The target, a bacterial DUF2283 domain-containing protein: MEAIEYDYIEEADILEIFFERGEATGAVPVAEHVTLRFRREDGRPLSLILENFTYLVQAIEPGPRSFPLTREEWPPELEDSIIKMLTTPPVNQFLKVLTYQESPQAGQAIPIVYVTNSRRFEDILAPAA

The starting nanobody: QVQLVESGGGLVQAGGSLRLSCAASGFTLDFGLMAWYRQAPGKEREWVAAILDGRDRTKYADSVKGRFTISRDNAKNTVYLQMNSLKPEDTAVYYCYVSDTGKYWGQGTQVTVSA

The predicted pose of the binder on its target:
């Protein structure tokens, strides 16, 4: 596993999480505040961009905020690759994809995502001395 | 090999306007976070504006909101900063930043705003 690096623009509240350095050949909105950058050729995730980062990771009751996947914005030919990246390491260490269904009898399930494990972000959120 | 070249700086009177350009080579700007930073003498580099890929989402530092506009032209592989209502405190070297292949910085372009 390569070292995870972070780049945080504090005044913009934008965090980029780098899994691997390299030139991205694809980027998709995963959900409203979340962008995945990747290499199309081999399906390797390069980084996540989290907008409104402090909002996304804010501890609230009873649990983390979740958002629908914006799959309609993805190139159809990349959908399987994107889902694979979202559901495997390293990306799934930061994002969890779930399926929401209003009831067991509802005919439609909606994939949703949330940002996980705010302890990884403590150093980023710590006040400057 | 990634290179960024900023241009468009110069001397301007307070209240004036300038447009900065950042031309990228060695990669395409389609898939990254792009931003402008600035650094005044003796100060640390500070963030000015950002534009995210594809969805025209832009963010600005409070000190420049309403006066500066970041944009990009993917056909020219170039990002712009339109600076209006310039103030002496905007005097700095302006740097283009791209996160696509790491933290690439250009050489900077000097903006000087006289009272």
């Amino acid at each position: 596993m390569e070292a995870i690096e972070y780049d945080y623009i504090e005044e913009a509240d934008i965090l980029e999480i780098f899994f691997e350095r390299g030139e991205a050949t694809g980027a998709v909105p995963v959900a409203e505040h979340v962008t995945l950058r990747f290499r199309r050729e081999d399906g390797r995730p390069l980084s996540l961009i989290l907008e409104n980062f402090t909002y996304l990771v804010q501890a609230i009751e009873p649990g983390p905020r979740s958002f629908p996947l914006t799959r309609e914005e993805w190139p159809p030919e990349l959908e399987d690759s994107i889902i694979k990246m979202l559901t495997t390491p390293p990306v799934n260490q930061f994002l969890k994809v779930l399926t929401y269904q209003e009831s067991p009898q509802a005919g439609q399930a909606i994939p949703i995502v949330y940002v996980t494990n705010s302890r990884r972000f403590e150093d980023i959120l710590a006040p400057a001395a | 090999q990634v290179q960024l070249v900023e241009s468009g700086g110069g001397l301007v009177q307070a209240g004036g306007s300038l447009r900065l350009s950042c031309a990228a080579s060695g990669f395409t700007l389609d898939f990254g976070l792009m931003a402008w930073y600035r650094q005044a003498p003796g100060k640390e580099r500070e963030w000015v504006a950002a534009i995210l890929d594809g969805r025209d989402r832009t963010k600005y530092a409070d000190s420049v909101k309403g006066r500066f506009t970041i944009s990009r032209d993917n056909a020219k592989n170039t990002v712009y900063l339109q600076m209006n209502s310039l103030k002496p405190e905007d005097t700095a070297v302006y740097y283009c930043y791209v996160s696509d292949t790491g933290k690439y910085w250009g050489q900077g372009t000097q903006v000087t705003v006289s009272a």

The site lay mostly on the target's strands, where hydrophobic I9, I14, F18 and I49 sat among acidic E5, D7, E16 and E51, with R37 and the F19 to A24 loop nearby. Numbering is sequential along each chain, not by an antibody scheme. All structures and binding changes here were predicted by a model, and none was measured.

Round 1 tried K59->I in the nanobody's CDR2, and predicted binding was weaker. Isoleucine kept the contacts with target A12 and I14 but could not make lysine's hydrogen bond to target N52, a plausible cost. The starting design remained the template.

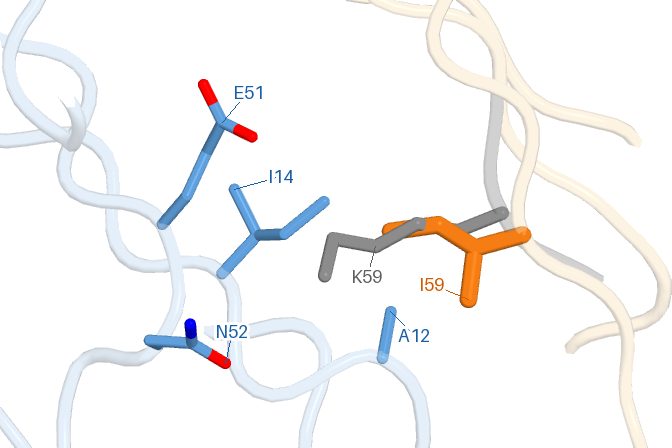
K59->I near target A12, I14, E51 and N52, with the old side chain gray, the new one orange and the target's residues blue. The close-ups each come from a single predicted structure, whose polar contacts are dashed; the text goes by what most predictions agree on, which may be fewer bonds.

In round 2, T101->W in CDR3 was predicted to be helpful and entered the template. Threonine had reached only target G22, whereas the indole spread across E5, F18, F19, E20 and R21. That broader cover, with new hydrogen bonds from binder T28 and S99, apparently outweighed the loss of binder D100's salt bridge to target R37.

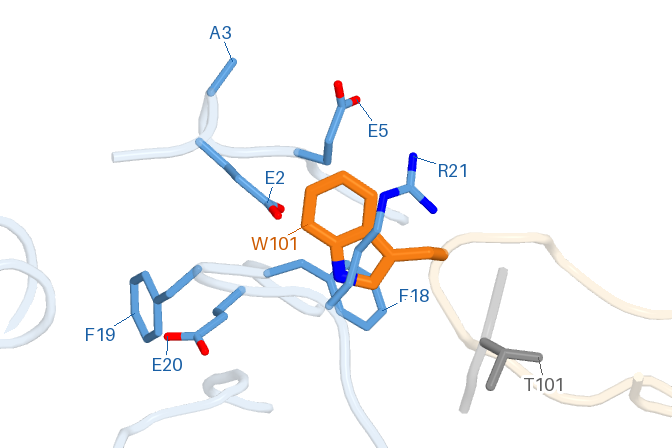
T101->W, with the old binder overlaid on the new pose, near target E5 and F18 to R21.

Round 3 made L33->Y in CDR1, and predicted binding was far weaker. Leucine had rested against target I14 and I49, while tyrosine met I9 instead. The larger, more polar ring probably fitted that hydrophobic spot poorly.

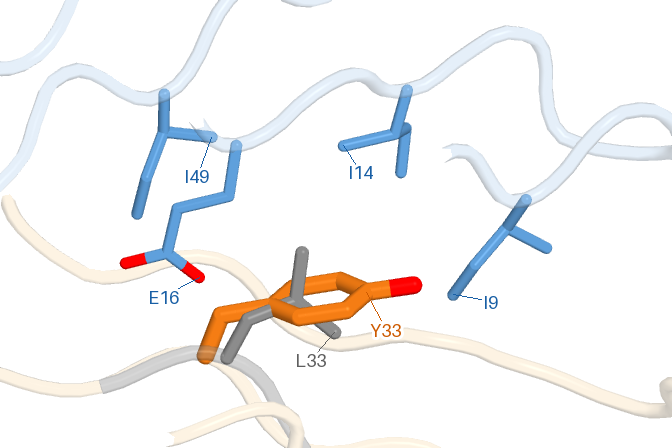
L33->Y among target I9, I14, E16 and I49.

With W101->D, round 4 underperformed badly in silico. Aspartate touched only target G22, and the return of binder D100's salt bridge did not compensate. A small carboxylate was presumably a poor substitute for an indole on a surface bearing target E5 and E20.

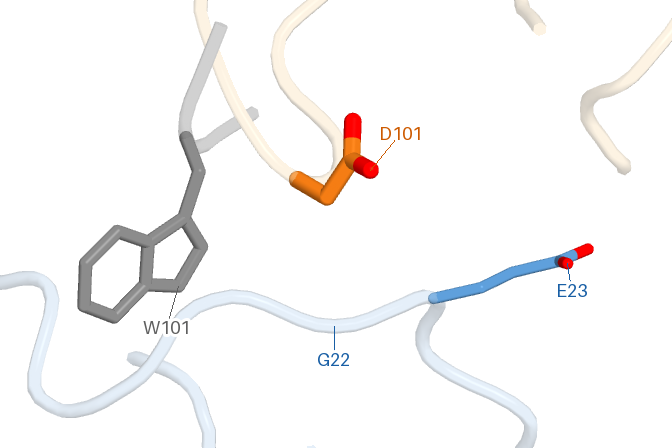
W101->D, with the old binder overlaid on the new pose, near target G22 and E23.

Round 5 paired R55->K with D100->N, leaving predicted binding about the same and the template unchanged. Lysine gave up arginine's contact with target P29 and its salt bridge to E73, while binder position 100 only grazed the target before and after. Neither original side chain seemed to contribute much.

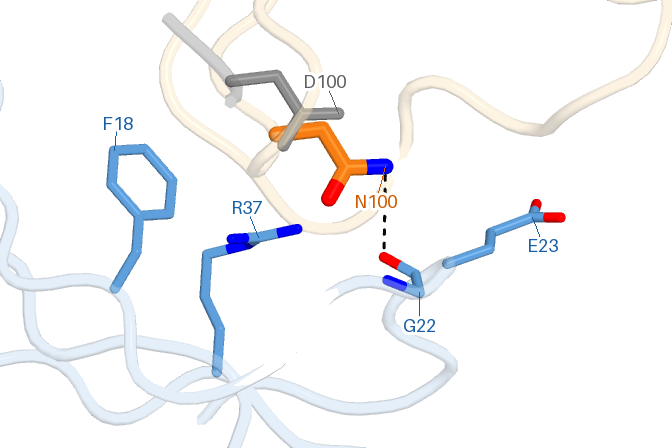
D100->N beside target F18, G22, E23 and R37.

Round 6 combined R57->I and S99->F, and the variant was predicted to bind more tightly, becoming the template. Phenylalanine traded serine's hydrogen bonds to target D7 and E16 for packing against E5, D7 and F18. Isoleucine stayed against target E51 but lost the salt bridge there and a hydrogen bond to T35. Added aromatic cover may have outweighed those losses, though neither mutation was tested alone.

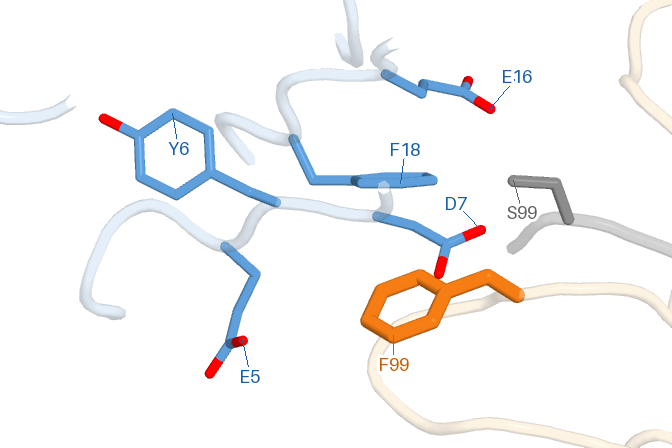
S99->F beside target E5, Y6, D7, E16 and F18.

Round 7 brought F27->L, A50->N, R55->F and F99->I, together predicted to be very harmful. In the template, binder F99 had covered target E5, D7 and F18, and binder R55 had leaned on target P29. The variant could not be placed reliably, so its contacts offered no explanation.

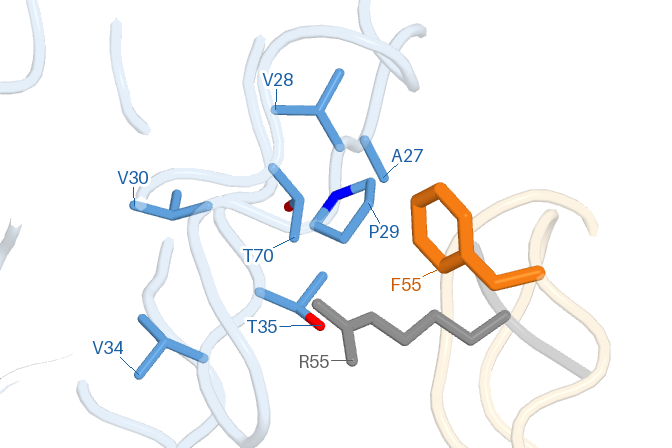
R55->F near target A27, V28, P29 and V30.

Predicted binding for round 8, with L33->H, Y97->G, F99->I and K103->R, was also far weaker. The mutations removed the rings that had met target D7, including the tyrosine that hydrogen-bonded to it. Again no trustworthy pose emerged, and although F99->I was shared with the previous round, it could not be singled out.

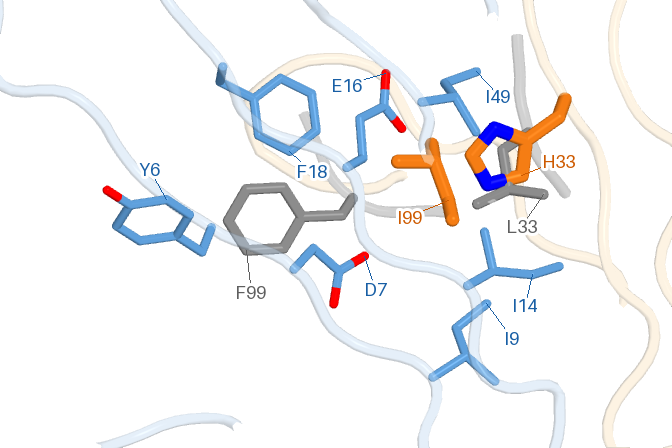
F99->I and L33->H near target D7, I14, F18 and I49.

Round 9 introduced L29->I, G32->A, F99->S and W101->S, and the design was predicted to bind more weakly. Contacts at the mutated CDR1 positions hardly changed. Binder S99 still touched target F18 and hydrogen-bonded to D7 and R21, but binder S101 reached only target G22. The new polar contacts seemingly could not replace the aromatic surface.

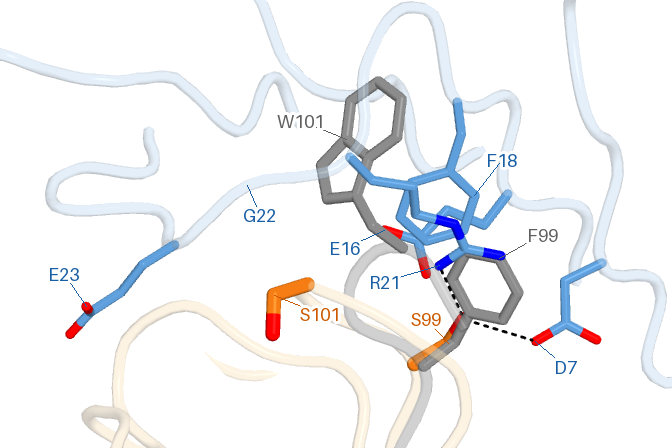
W101->S and F99->S, with the old binder overlaid on the new pose, near target D7, F18, R21 and G22.

In round 10, D53->N, R55->G, F99->S and W101->D underperformed by a wide margin in silico. The pose shifted, leaving binder S99 bonded to target E16 and binder D101 against target R21 and G22, while the glycine made no lasting contact. Losing the CDR3 rings was a likely contributor.

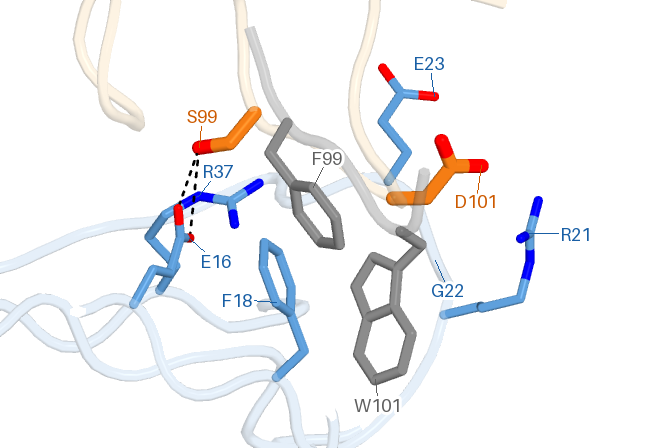
W101->D and F99->S, with the old binder overlaid on the new pose, near target E16, F18, R21 and G22.

Round 11 changed CDR2 with L52->I, G54->P, I57->R and K59->H; predicted binding was stronger, and this became the template. Binder I52 extended leucine's contact with target I49 to I14 and E51, and proline met target A27 and V28 where glycine had held nothing. The restored arginine formed salt bridges with target E32 and E51, while histidine kept the contact with target I14 and added a hydrogen bond to E51. Both packing and charge pairing may have helped, but the credit belonged to the set.

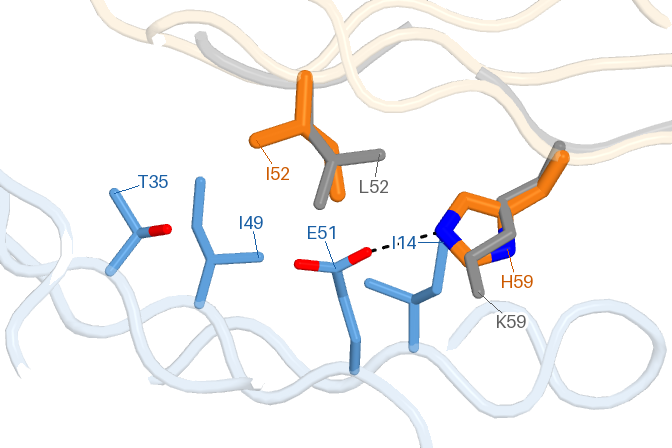
L52->I and K59->H beside target I14, T35, I49 and E51.

Round 12 tried T28->G, L33->Y, P54->D and R57->L, which were predicted to be strongly harmful. The hydrogen bond to target E23, the proline's packing and the salt bridges to target E32 and E51 all disappeared. Tyrosine gained a hydrogen bond to target D7 but, as in round 3, lost I49. Any of these losses could have contributed.

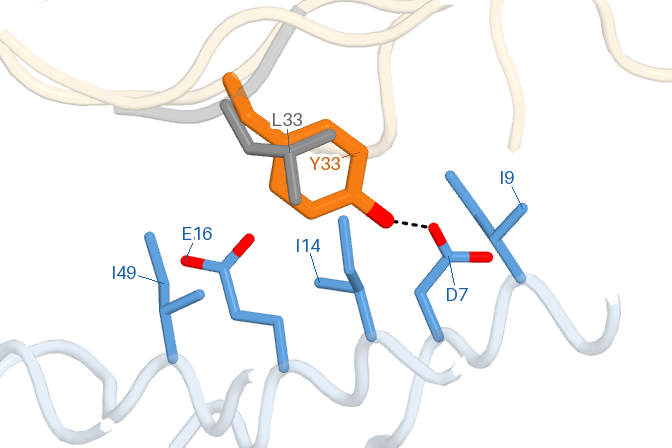
L33->Y among target D7, I9, I14, E16 and I49.

The round 13 variant, F31->N with I52->E, was predicted to bind more weakly. Asparagine retained part of the ring's footprint on target A24 to A27. Glutamate let go of target I14 and I49 and put a negative charge beside E51, so repulsion was a reasonable suspect.

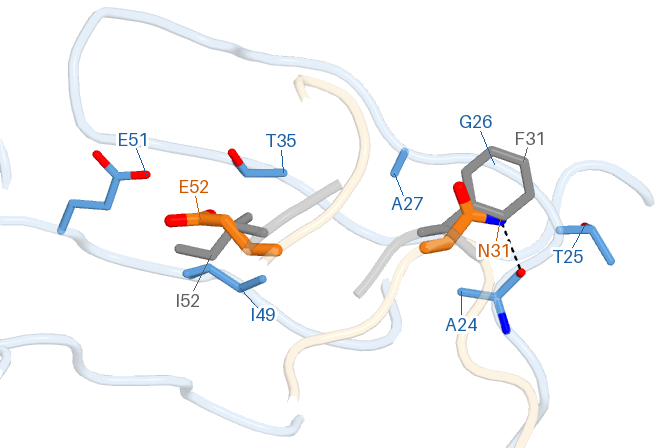
F31->N and I52->E near target A24 to A27, I49 and E51.

In round 14, I52->N and D53->P made no clear difference in silico, and the template stood. Asparagine lost target I14 but stayed against I49 and hydrogen-bonded to T35 and E51, perhaps an even trade. Binder position 53 had little contact either way.

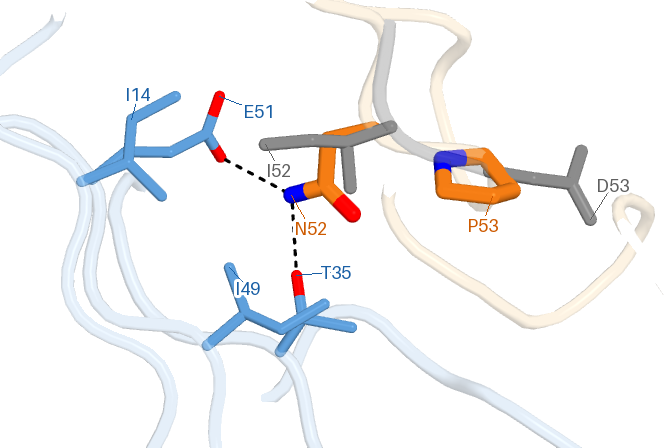
I52->N and D53->P near target I14, T35, I49 and E51.

Round 15's F31->G was predicted to be harmless, though it was not carried forward. The ring's packing along target A24 to A27 vanished, while the backbone hydrogen bond to target R37 survived. This side chain appeared dispensable, pointing further toward the glutamate as the trouble in round 13.

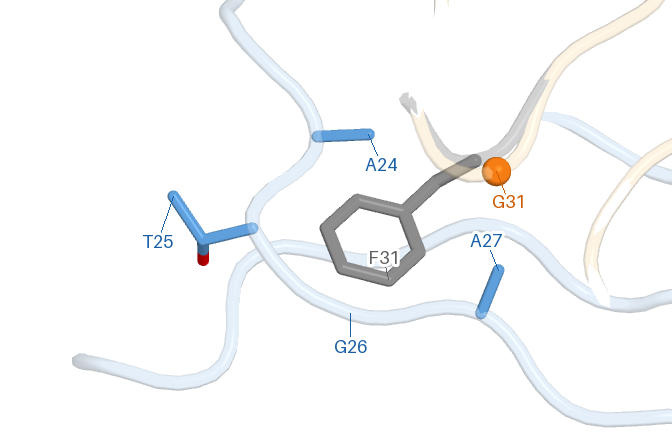
F31->G beside target A24, T25, G26 and A27.

Round 16 made the reversion H59->K, and predicted binding held level, so histidine stayed. Lysine exchanged contacts with target I14 and E51 for hydrogen bonds to target N52 and the A12 backbone. Either residue could find a polar partner, which may be what isoleucine lacked in round 1.

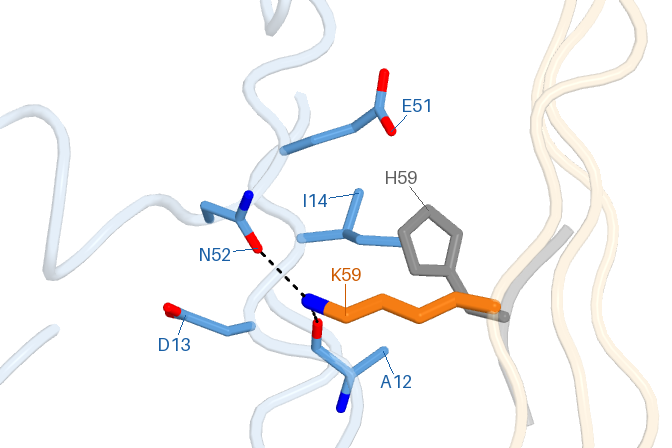
H59->K near target A12, D13, I14, E51 and N52.

R55->S, in round 17, performed about as well as the template in silico and was not adopted. Serine lost both the packing against target P29 and the salt bridge to E73. As in round 5, that bridge seemed worth little, as is common for ion pairs exposed to water.

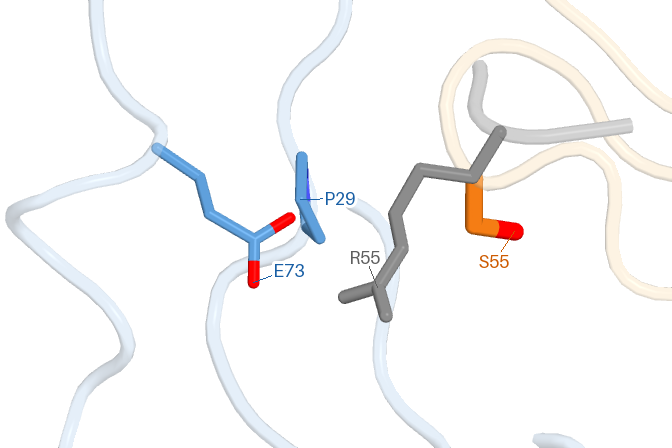
R55->S near target P29 and E73.

Round 18 combined T28->S and F31->V with no real change in predicted binding, and the template was kept. Serine only brushed target E23, where threonine had made a hydrogen bond. Valine still met target A24, G26 and A27 and preserved the backbone bond to R37, again suggesting that this part of CDR1 was tolerant.

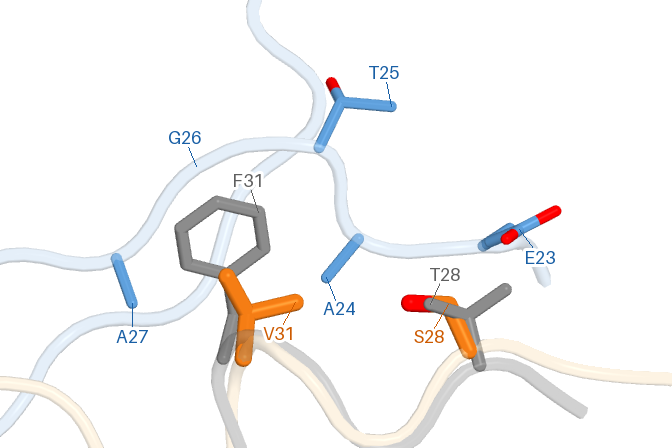
F31->V and T28->S beside target E23 to A27.

The best design overall came from round 11 and carried L52->I, G54->P, K59->H, S99->F and T101->W. It had a confidently modelled interface and was predicted to bind far more tightly than the start.

Its sequence: QVQLVESGGGLVQAGGSLRLSCAASGFTLDFGLMAWYRQAPGKEREWVAAIIDPRDRTHYADSVKGRFTISRDNAKNTVYLQMNSLKPEDTAVYYCYVFDWGKYWGQGTQVTVSA

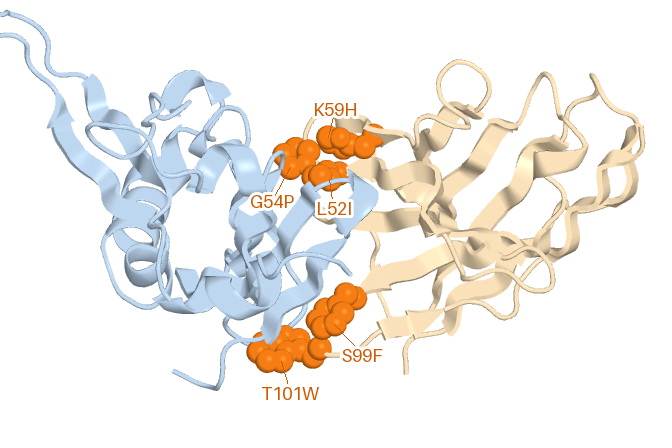
The final complex, with the target pale blue, the binder pale orange and the side chains that differ from the start as orange spheres.

Against this target, the predictions favored large aromatic side chains in CDR3. The clearest case was binder W101 over target E5 and F18 to R21, with less direct support for binder F99 and Y97 around target D7. They also favored leucine at binder position 33 against target I14 and I49, an uncharged residue at binder 52, and a hydrogen-bond donor such as histidine or lysine at binder 59. Binder P54 against target A27 and V28, and binder R57 pairing with target E32 and E51, were supported only as part of a group. Binder positions 28, 31 and 55 tolerated smaller side chains despite their contacts. The predictions argued against shrinking the CDR3 rings, putting tyrosine at binder 33, and placing acidic residues at binder 52 or 101, close to the target's own glutamates.